# Side-chain replacements in a nanobody against a DRBM domain

The target was a DRBM domain-containing protein from Jaapia argillacea MUCL 33604, possibly just one domain of the full protein.

Target sequence: MSRAPTNRTLLNNLLQETGDSGKLSWEDEEFPPKHSPEWISKVLINGVEYGVGKGVNKNQARENAAGRAVEAIRKDRAEKAARG

Starting nanobody: QVQLQESGGGLVQAGGSLTLSCAVSGLTSFLIIRGWFRQAPGKEREFVAAIFVEVDFTYYTDSVKGRFTISRDNAKNTVFLQMNSLKPEDTAVYYCAAGSTIRRNGVIRAEDYDYWGQGTQVTVSS

Here is the predicted structure of the unmutated complex.
């Protein structure tokens, strides 16, 4: 049985649809305490912030940020389609 | 034309509580962090607390941990600072700030915040 794609995979697919796949970048930061860190990641598309996420490690923070970005892109595209 | 407006300051006895509010207006989608700073007479502005408005992550200076709580109401684009167990040394003008950095050292540095309110006075009497 196939598993659902990751948010990062979904995000890459959305960017490919508009020719923007090469414009993705990340900022990641680890916050103390060292033995139980919180990670914050920001995902940018062409230098513009599209999502921020947190997690217990960088991968989880990026996955959550990507999910926020997917939601934002899908909402923006749906609103533009509704306007016509 | 991002604007920040603090409210809720005042005079309170030691041990008391106050809630500060910071309403943010203008185009703010790129401003991912809100911070509270304070400045007592004759001292430099110092970091108090910060929140990343898109996630439930908060960060506090050590002297306020357990007494102050930063929170947000994203529907109203407003952040709050709940101040409990107030002490005379908490007396200061409190400033709300907004920025876009996620860098750990930038969260605590006033110069890494792009927009500032005018400040609200908190006075804690002994």

The site spanned three target strands, Glu27 to Phe31, Glu38 to Lys42 and Glu49 to Lys54, along with Pro32 in a loop and Arg68 in a helix. Numbering is sequential along each chain and follows no antibody scheme. All structures and effects on binding were predicted by computer, not measured in a laboratory.

## Phe30→Leu + Arg103→Trp

In the nanobody, Phe30 of CDR1 grazed target Glu49, and Arg103 of CDR3 grazed target Glu29. The mutant's predicted affinity was lower, and the starting design was kept. No reliable binding position emerged. Bulky, neutral tryptophan may have suited the acidic strand poorly, but the two replacements could not be separated.

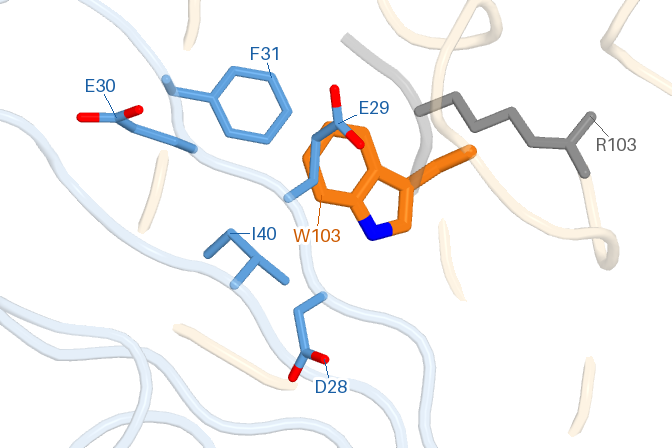
Arg103→Trp is overlaid on the earlier pose near target Asp28 to Phe31, with the old side chain gray, the new one orange and target residues blue. Only one of the repeated predictions is pictured each time, with dashes for its possible hydrogen bonds; the description keeps to bonds found in a majority of the models.

## Phe30→Leu + Asp56→Asn

The replacement of Phe30, at the edge of target Glu49, was next paired with one at CDR2 Asp56, which had a backbone hydrogen bond to target Lys54. Predicted affinity increased, making this the best design so far.

The nanobody repositioned, and Leu30 settled against target Glu49 and Gly51. Asn56 made no lasting contact, while binder Glu54 took over the bond to Lys54. Binder Val55 moved from that strand to target Phe31. The gain may have reflected this whole rearrangement, and it cast suspicion on tryptophan in the previous mutant.

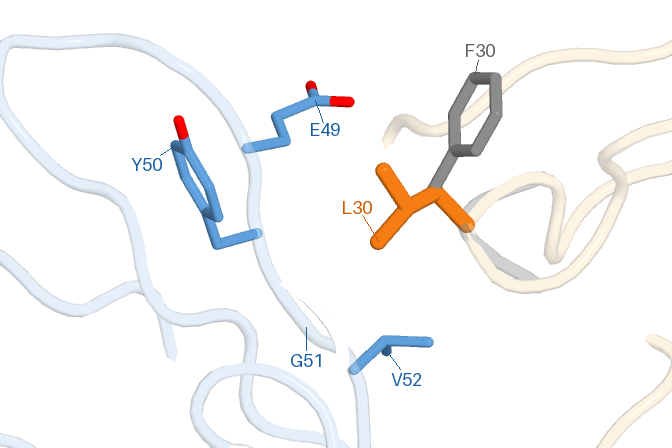
Phe30→Leu is shown beside target Glu49 to Val52, with the old binder overlaid on the new pose.

## Phe52→His + Thr101→Ser

Binder Phe52, in CDR2, rested against target Phe31, while Thr101, in CDR3, brushed target Lys42. The modelled interaction became much weaker, and both replacements were dropped. The complex could not be modelled with confidence. Polar histidine was plausibly a poor partner for the exposed phenyl ring, although losing threonine's methyl group may also have mattered.

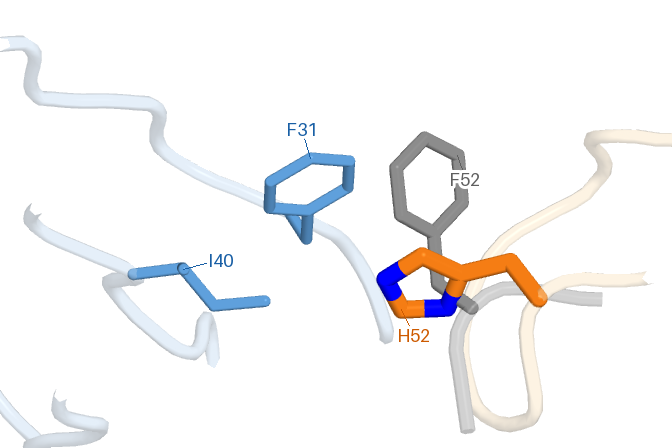
Phe52→His is shown near target Phe31 and Ile40.

## Ser100→Asn + Arg104→Tyr

In CDR3, Ser100 had a backbone hydrogen bond to target Lys42 and another hydrogen bond to Glu49. Arg104 lay across target Glu29, Phe31 and Pro32, forming a salt bridge with Glu29 and a hydrogen bond to the Glu30 backbone. Predicted affinity was essentially unchanged, so the mutant was not adopted.

In an altered pose, Asn100 kept only the Lys42 bond. Tyr104 lost arginine's polar interactions but covered the same three residues, suggesting that coverage by a large side chain supplied much of this position's value.

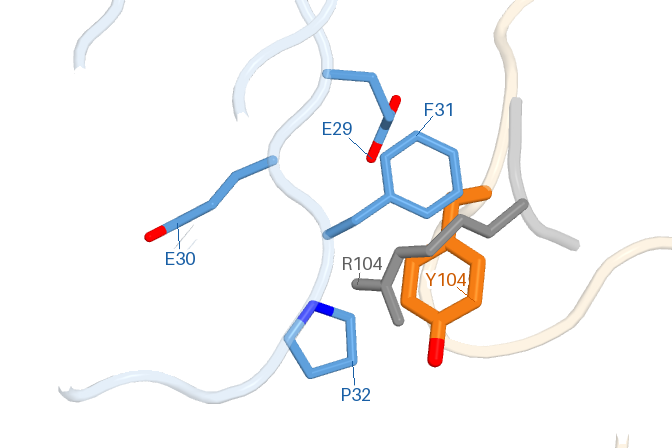
Arg104→Tyr is shown beside target Glu29 to Pro32.

## Phe57→Leu + Ile102→Glu

Phe57 of CDR2 contacted target Phe31 and Pro32, and Ile102 of CDR3 nestled among target Glu27, Asp28, Glu29 and Ile40. This pair was expected to reduce affinity greatly and was discarded. No dependable pose was found. Glutamate probably fitted badly, since it brought negative charge to three acidic residues and a hydrophobic one, but Leu57 may have shared the blame.

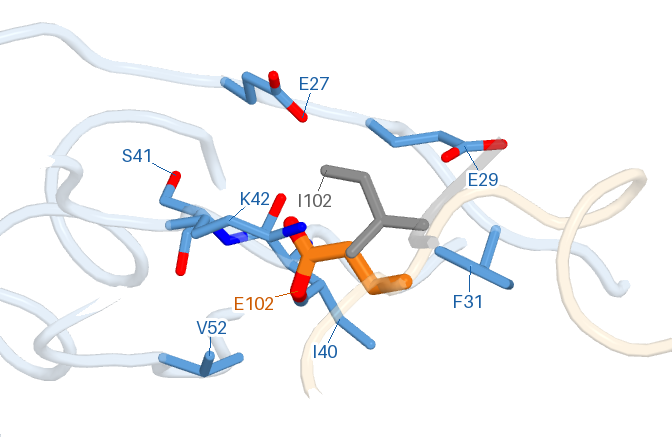
Ile102→Glu is shown near target Glu27, Glu29, Ile40 and Lys42.

## Leu30→Glu + Arg103→Ala

Binder Leu30 lay against target Glu49 and Gly51, while Arg103 skimmed target Glu27 to Glu29. Predicted affinity fell sharply, and the mutant was set aside. Its placement on the target was uncertain. Both replacements made the binder more negative beside target carboxylates, so unfavorable electrostatics was a reasonable explanation.

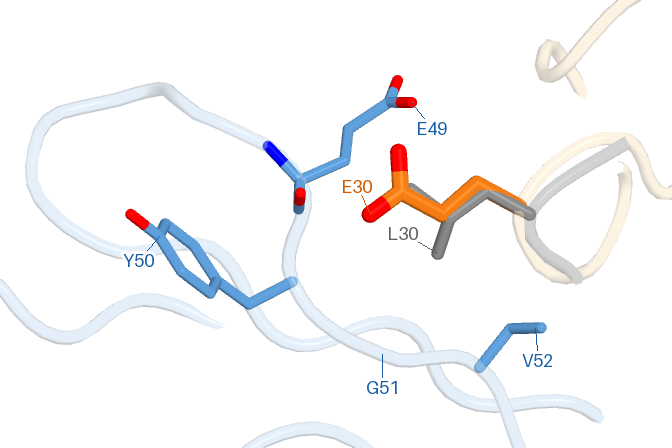
Leu30→Glu is overlaid on the earlier pose beside target Glu49 to Val52.

## Ile33→Leu

Ile33, in CDR1, had no persistent contact with the target. With leucine there, predicted affinity was higher, and the mutant became the best design so far. Leu33 did not engage the target either, but binder Ile102 gained a contact with target Ser41. The benefit belonged to this single replacement and was probably indirect, perhaps arising from how the loops were supported.

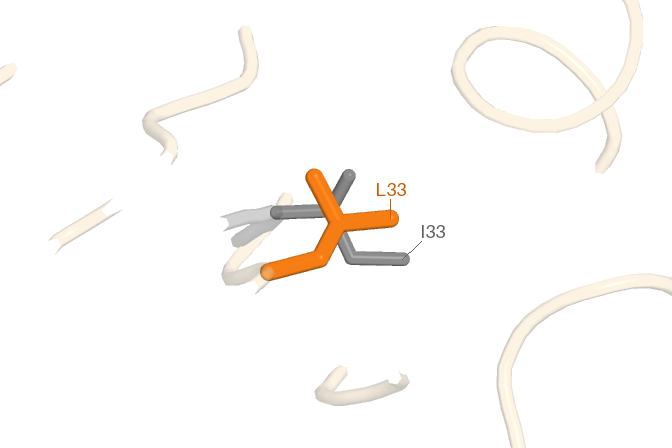
Ile33→Leu is shown with no target residue near enough to be drawn.

## Ile32→Ala + Ile102→Val

Ile32 of CDR1 touched target Val52, and binder Ile102 now spanned target Glu27 to Glu29 and Ile40 to Lys42. Predicted affinity decreased steeply, so both isoleucines stayed. Ala32 hardly reached Val52, and Val102 lost Asp28, Glu29 and Ser41. Neither replacement altered charge, which pointed to lost packing at one or both positions.

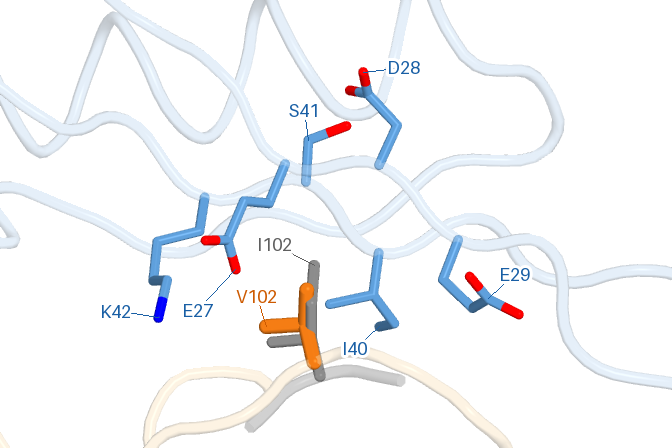
Ile102→Val is shown beside target Glu27 to Glu29 and Ile40 to Lys42.

## Phe57→His + Ile102→Arg + Arg104→Val

Binder Phe57 contacted target Phe31, Glu38 and Ile40. Ile102 bridged two target strands, and Arg104 ran along target Glu29 to Pro32. The mutant had far lower predicted affinity and was rejected. It yielded no trustworthy pose. Arginine at 102 might have seemed a match for the nearby acids, but the combination probably sacrificed too much close packing.

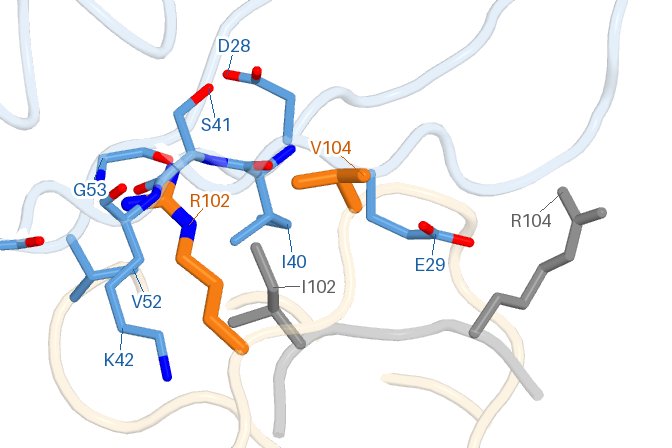
Ile102→Arg + Arg104→Val is overlaid on the earlier pose near target Asp28, Glu29 and Ile40 to Lys42.

## Leu30→Phe + Phe57→Ser

Binder Leu30 touched target Glu49, while Phe57 covered target Phe31, Glu38 and Ile40. The modelled interaction stayed about as strong, and the best design so far was retained. Phe30 spread across target Glu49 to Val52, whereas Ser57 kept only Phe31. A gain may have offset a loss, but an aromatic ring at 57 was evidently dispensable in this setting.

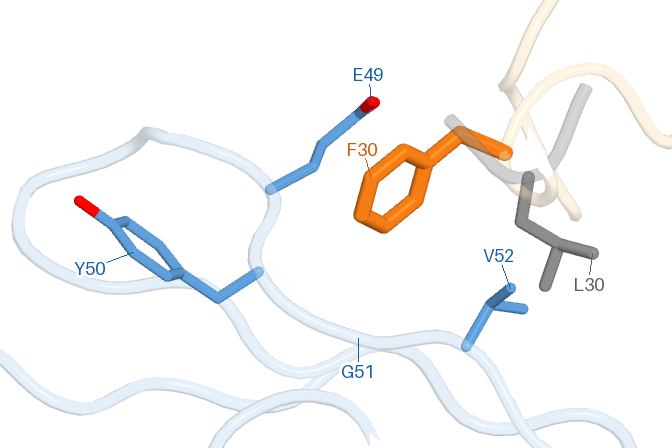
Leu30→Phe is shown beside target Glu49 to Val52, with the old binder overlaid on the new pose.

## Ser29→Glu + Ser100→Thr

Ser29 of CDR1 made no consistent target contact, and binder Ser100 hydrogen-bonded to target Lys42 and Glu49. The pair was expected to enhance affinity and was carried forward. The binder's new Glu29 reached target Arg68 and formed a salt bridge, while Thr100 preserved both hydrogen bonds. The charge pair was the visible addition, though threonine's branching could also have steadied CDR3.

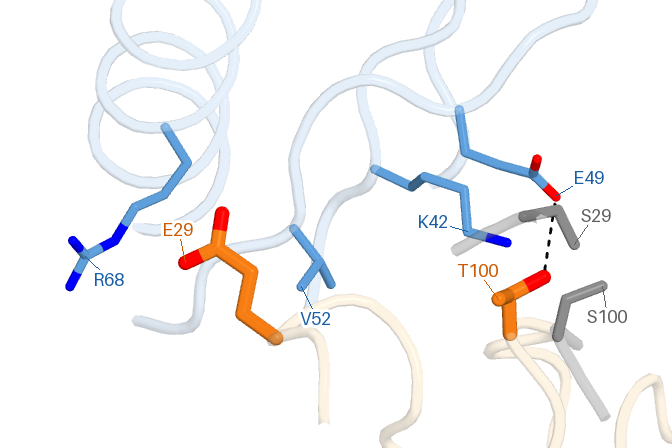
Ser100→Thr + Ser29→Glu is shown with target Lys42, Glu49, Val52 and Arg68.

## Glu29→Arg + Thr101→Pro

Binder Glu29 paired with target Arg68, and Thr101 lightly contacted target Lys42. Predicted affinity was much lower, and neither replacement was kept. No convincing complex was obtained. Arg29 may have repelled Arg68, and proline may have distorted the backbone between two interface residues, binder Thr100 and Ile102.

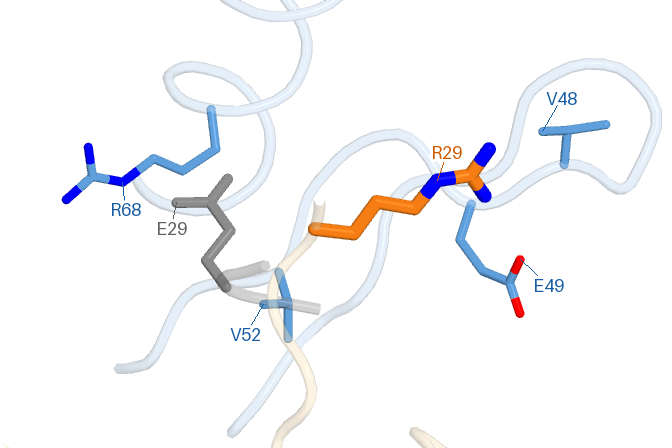
Glu29→Arg is overlaid on the earlier pose near target Glu49, Val52 and Arg68.

## Phe57→Leu + Thr100→Asn + Arg103→Lys

Binder Phe57 rested on target Phe31 and Pro32, Thr100 bonded to target Lys42 and Glu49, and Arg103 grazed target Glu29. The modelled interaction weakened markedly, and the mutant was abandoned.

All three new residues kept their predecessors' contacts. Elsewhere, binder Glu29 lost its packing against target Arg68, and Arg104 lost a backbone hydrogen bond to target Glu29. These small differences did not readily explain so large a drop.

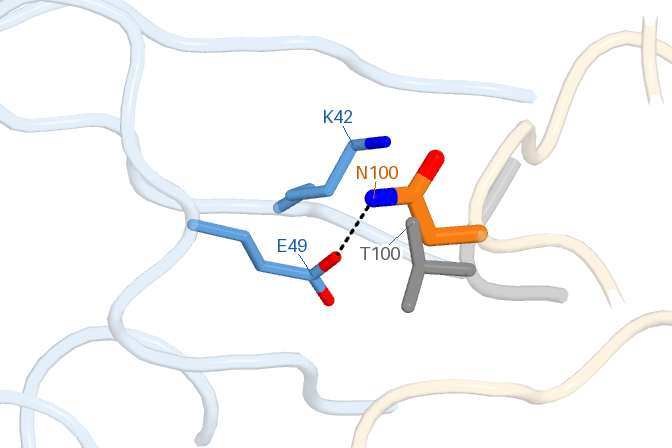
Thr100→Asn is shown beside target Lys42 and Glu49.

## Ile32→Val + Glu54→Leu

Binder Ile32 contacted target Ile40, and Glu54 of CDR2 had a backbone hydrogen bond to target Lys54. Predicted affinity rose, giving a new best design so far.

Val32 lay against target Val52. Leu54 kept the backbone bond and added contacts with target Ile40 and Val52, a hydrophobic patch that probably suited leucine better than a carboxylate. Binder Lys76 also no longer sat near the like-charged target Lys54.

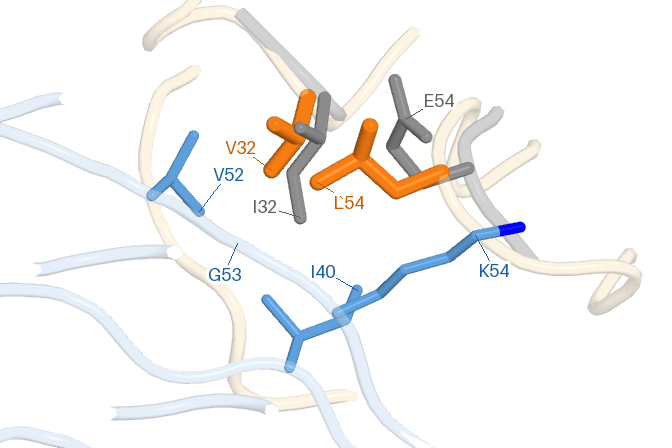
Glu54→Leu + Ile32→Val is shown near target Ile40 and Val52 to Lys54.

## Thr100→Gln + Arg104→Asn

Binder Thr100 bonded to target Lys42 and Glu49, while Arg104 made packing and polar contacts along target Glu29 to Pro32. A large decrease in predicted affinity ruled this mutant out. Gln100 lost the Glu49 bond, and Asn104 only brushed target Glu29. Unlike tyrosine earlier, asparagine appeared too short to cover Phe31 and Pro32.

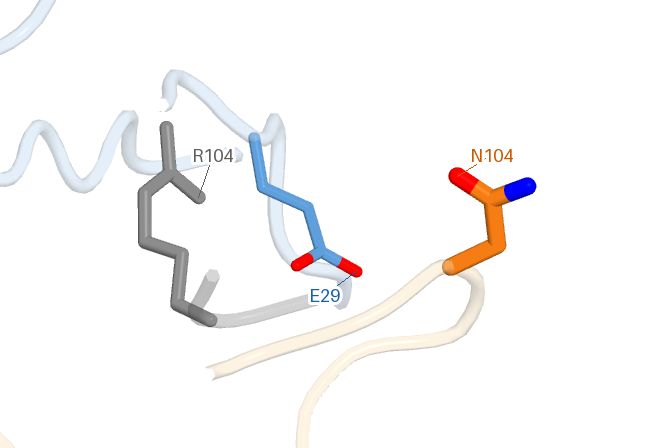
Arg104→Asn is shown near target Glu29, with the old binder overlaid on the new pose.

## Asn56→Gly + Gly106→Leu + Asp112→Val

Binder Asn56 made a glancing contact with target Glu38, while Gly106 and Asp112 of CDR3 had no stable target contacts. The modelled interaction grew stronger, and all three replacements were retained.

None of the new residues engaged the target, but binder Arg103 gained a salt bridge with target Glu29 and a hydrogen bond to the Asp28 backbone. A change in loop shape, or the removal of a negative charge, may have helped indirectly.

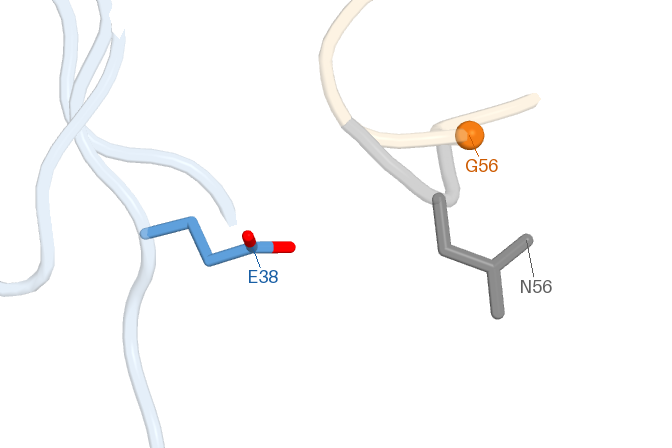
Asn56→Gly is shown near target Glu38.

## Glu29→Gly + Thr100→Ser

Binder Glu29 formed its salt bridge with target Arg68, and Thr100 bonded to target Lys42 and Glu49. Predicted affinity hardly moved, and the mutant was not taken forward. Ser100 kept both bonds, while Gly29 lost Arg68 and only skimmed target Val52. The salt bridge therefore seemed optional in this background.

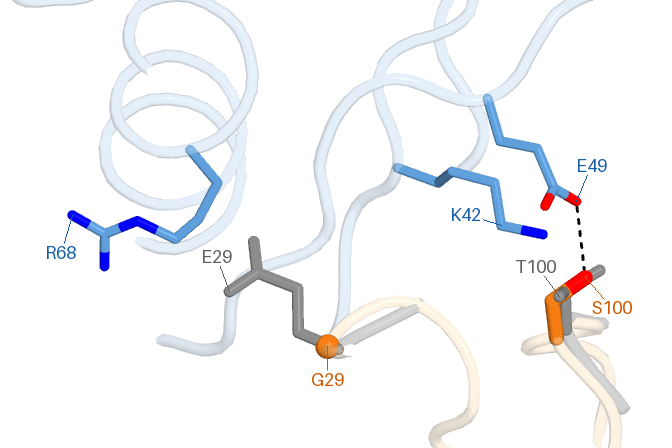
Thr100→Ser + Glu29→Gly is shown with target Lys42, Glu49 and Arg68.

## The final design

The best design overall carried Ser29→Glu + Phe30→Leu + Ile32→Val + Ile33→Leu + Glu54→Leu + Asp56→Gly + Ser100→Thr + Gly106→Leu + Asp112→Val. Its interface was modelled confidently, and its predicted affinity was far higher than at the start.

Final sequence: QVQLQESGGGLVQAGGSLTLSCAVSGLTELLVLRGWFRQAPGKEREFVAAIFVLVGFTYYTDSVKGRFTISRDNAKNTVFLQMNSLKPEDTAVYYCAAGTTIRRNLVIRAEVYDYWGQGTQVTVSS

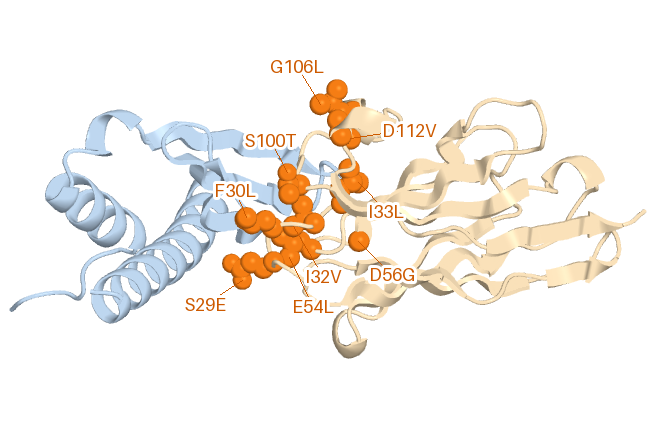
The final complex is shown with the target pale blue, the binder pale orange and side chains that differ from the start as orange spheres.

## What the predictions favored

The predictions favored hydrophobic coverage of the target's strands. Binder Ile102 bridged two of them, Leu54 and Val32 met target Val52, and Phe52, Val55 and Phe57 gathered around target Phe31. Position 30 accepted leucine or phenylalanine near target Glu49 and Gly51, and position 57 tolerated serine when paired with Phe30.

Around this core, the preferred binder residues were serine or threonine at 100, bonding to target Lys42 and Glu49, and arginine at 103, facing the acidic strand. Position 104 appeared to need a large side chain, arginine or tyrosine, over target Phe31 and Pro32. Glutamate at binder position 29 complemented target Arg68 but was not essential, and leucine at 33 helped without touching the target.

The predictions disfavored mutants that shrank or charged Ile102, shortened Arg104, replaced Phe52, Thr101 or Arg103, or placed like charges beside target Glu49 or Arg68. Because those replacements came in combinations, each warning about a single position remained an inference.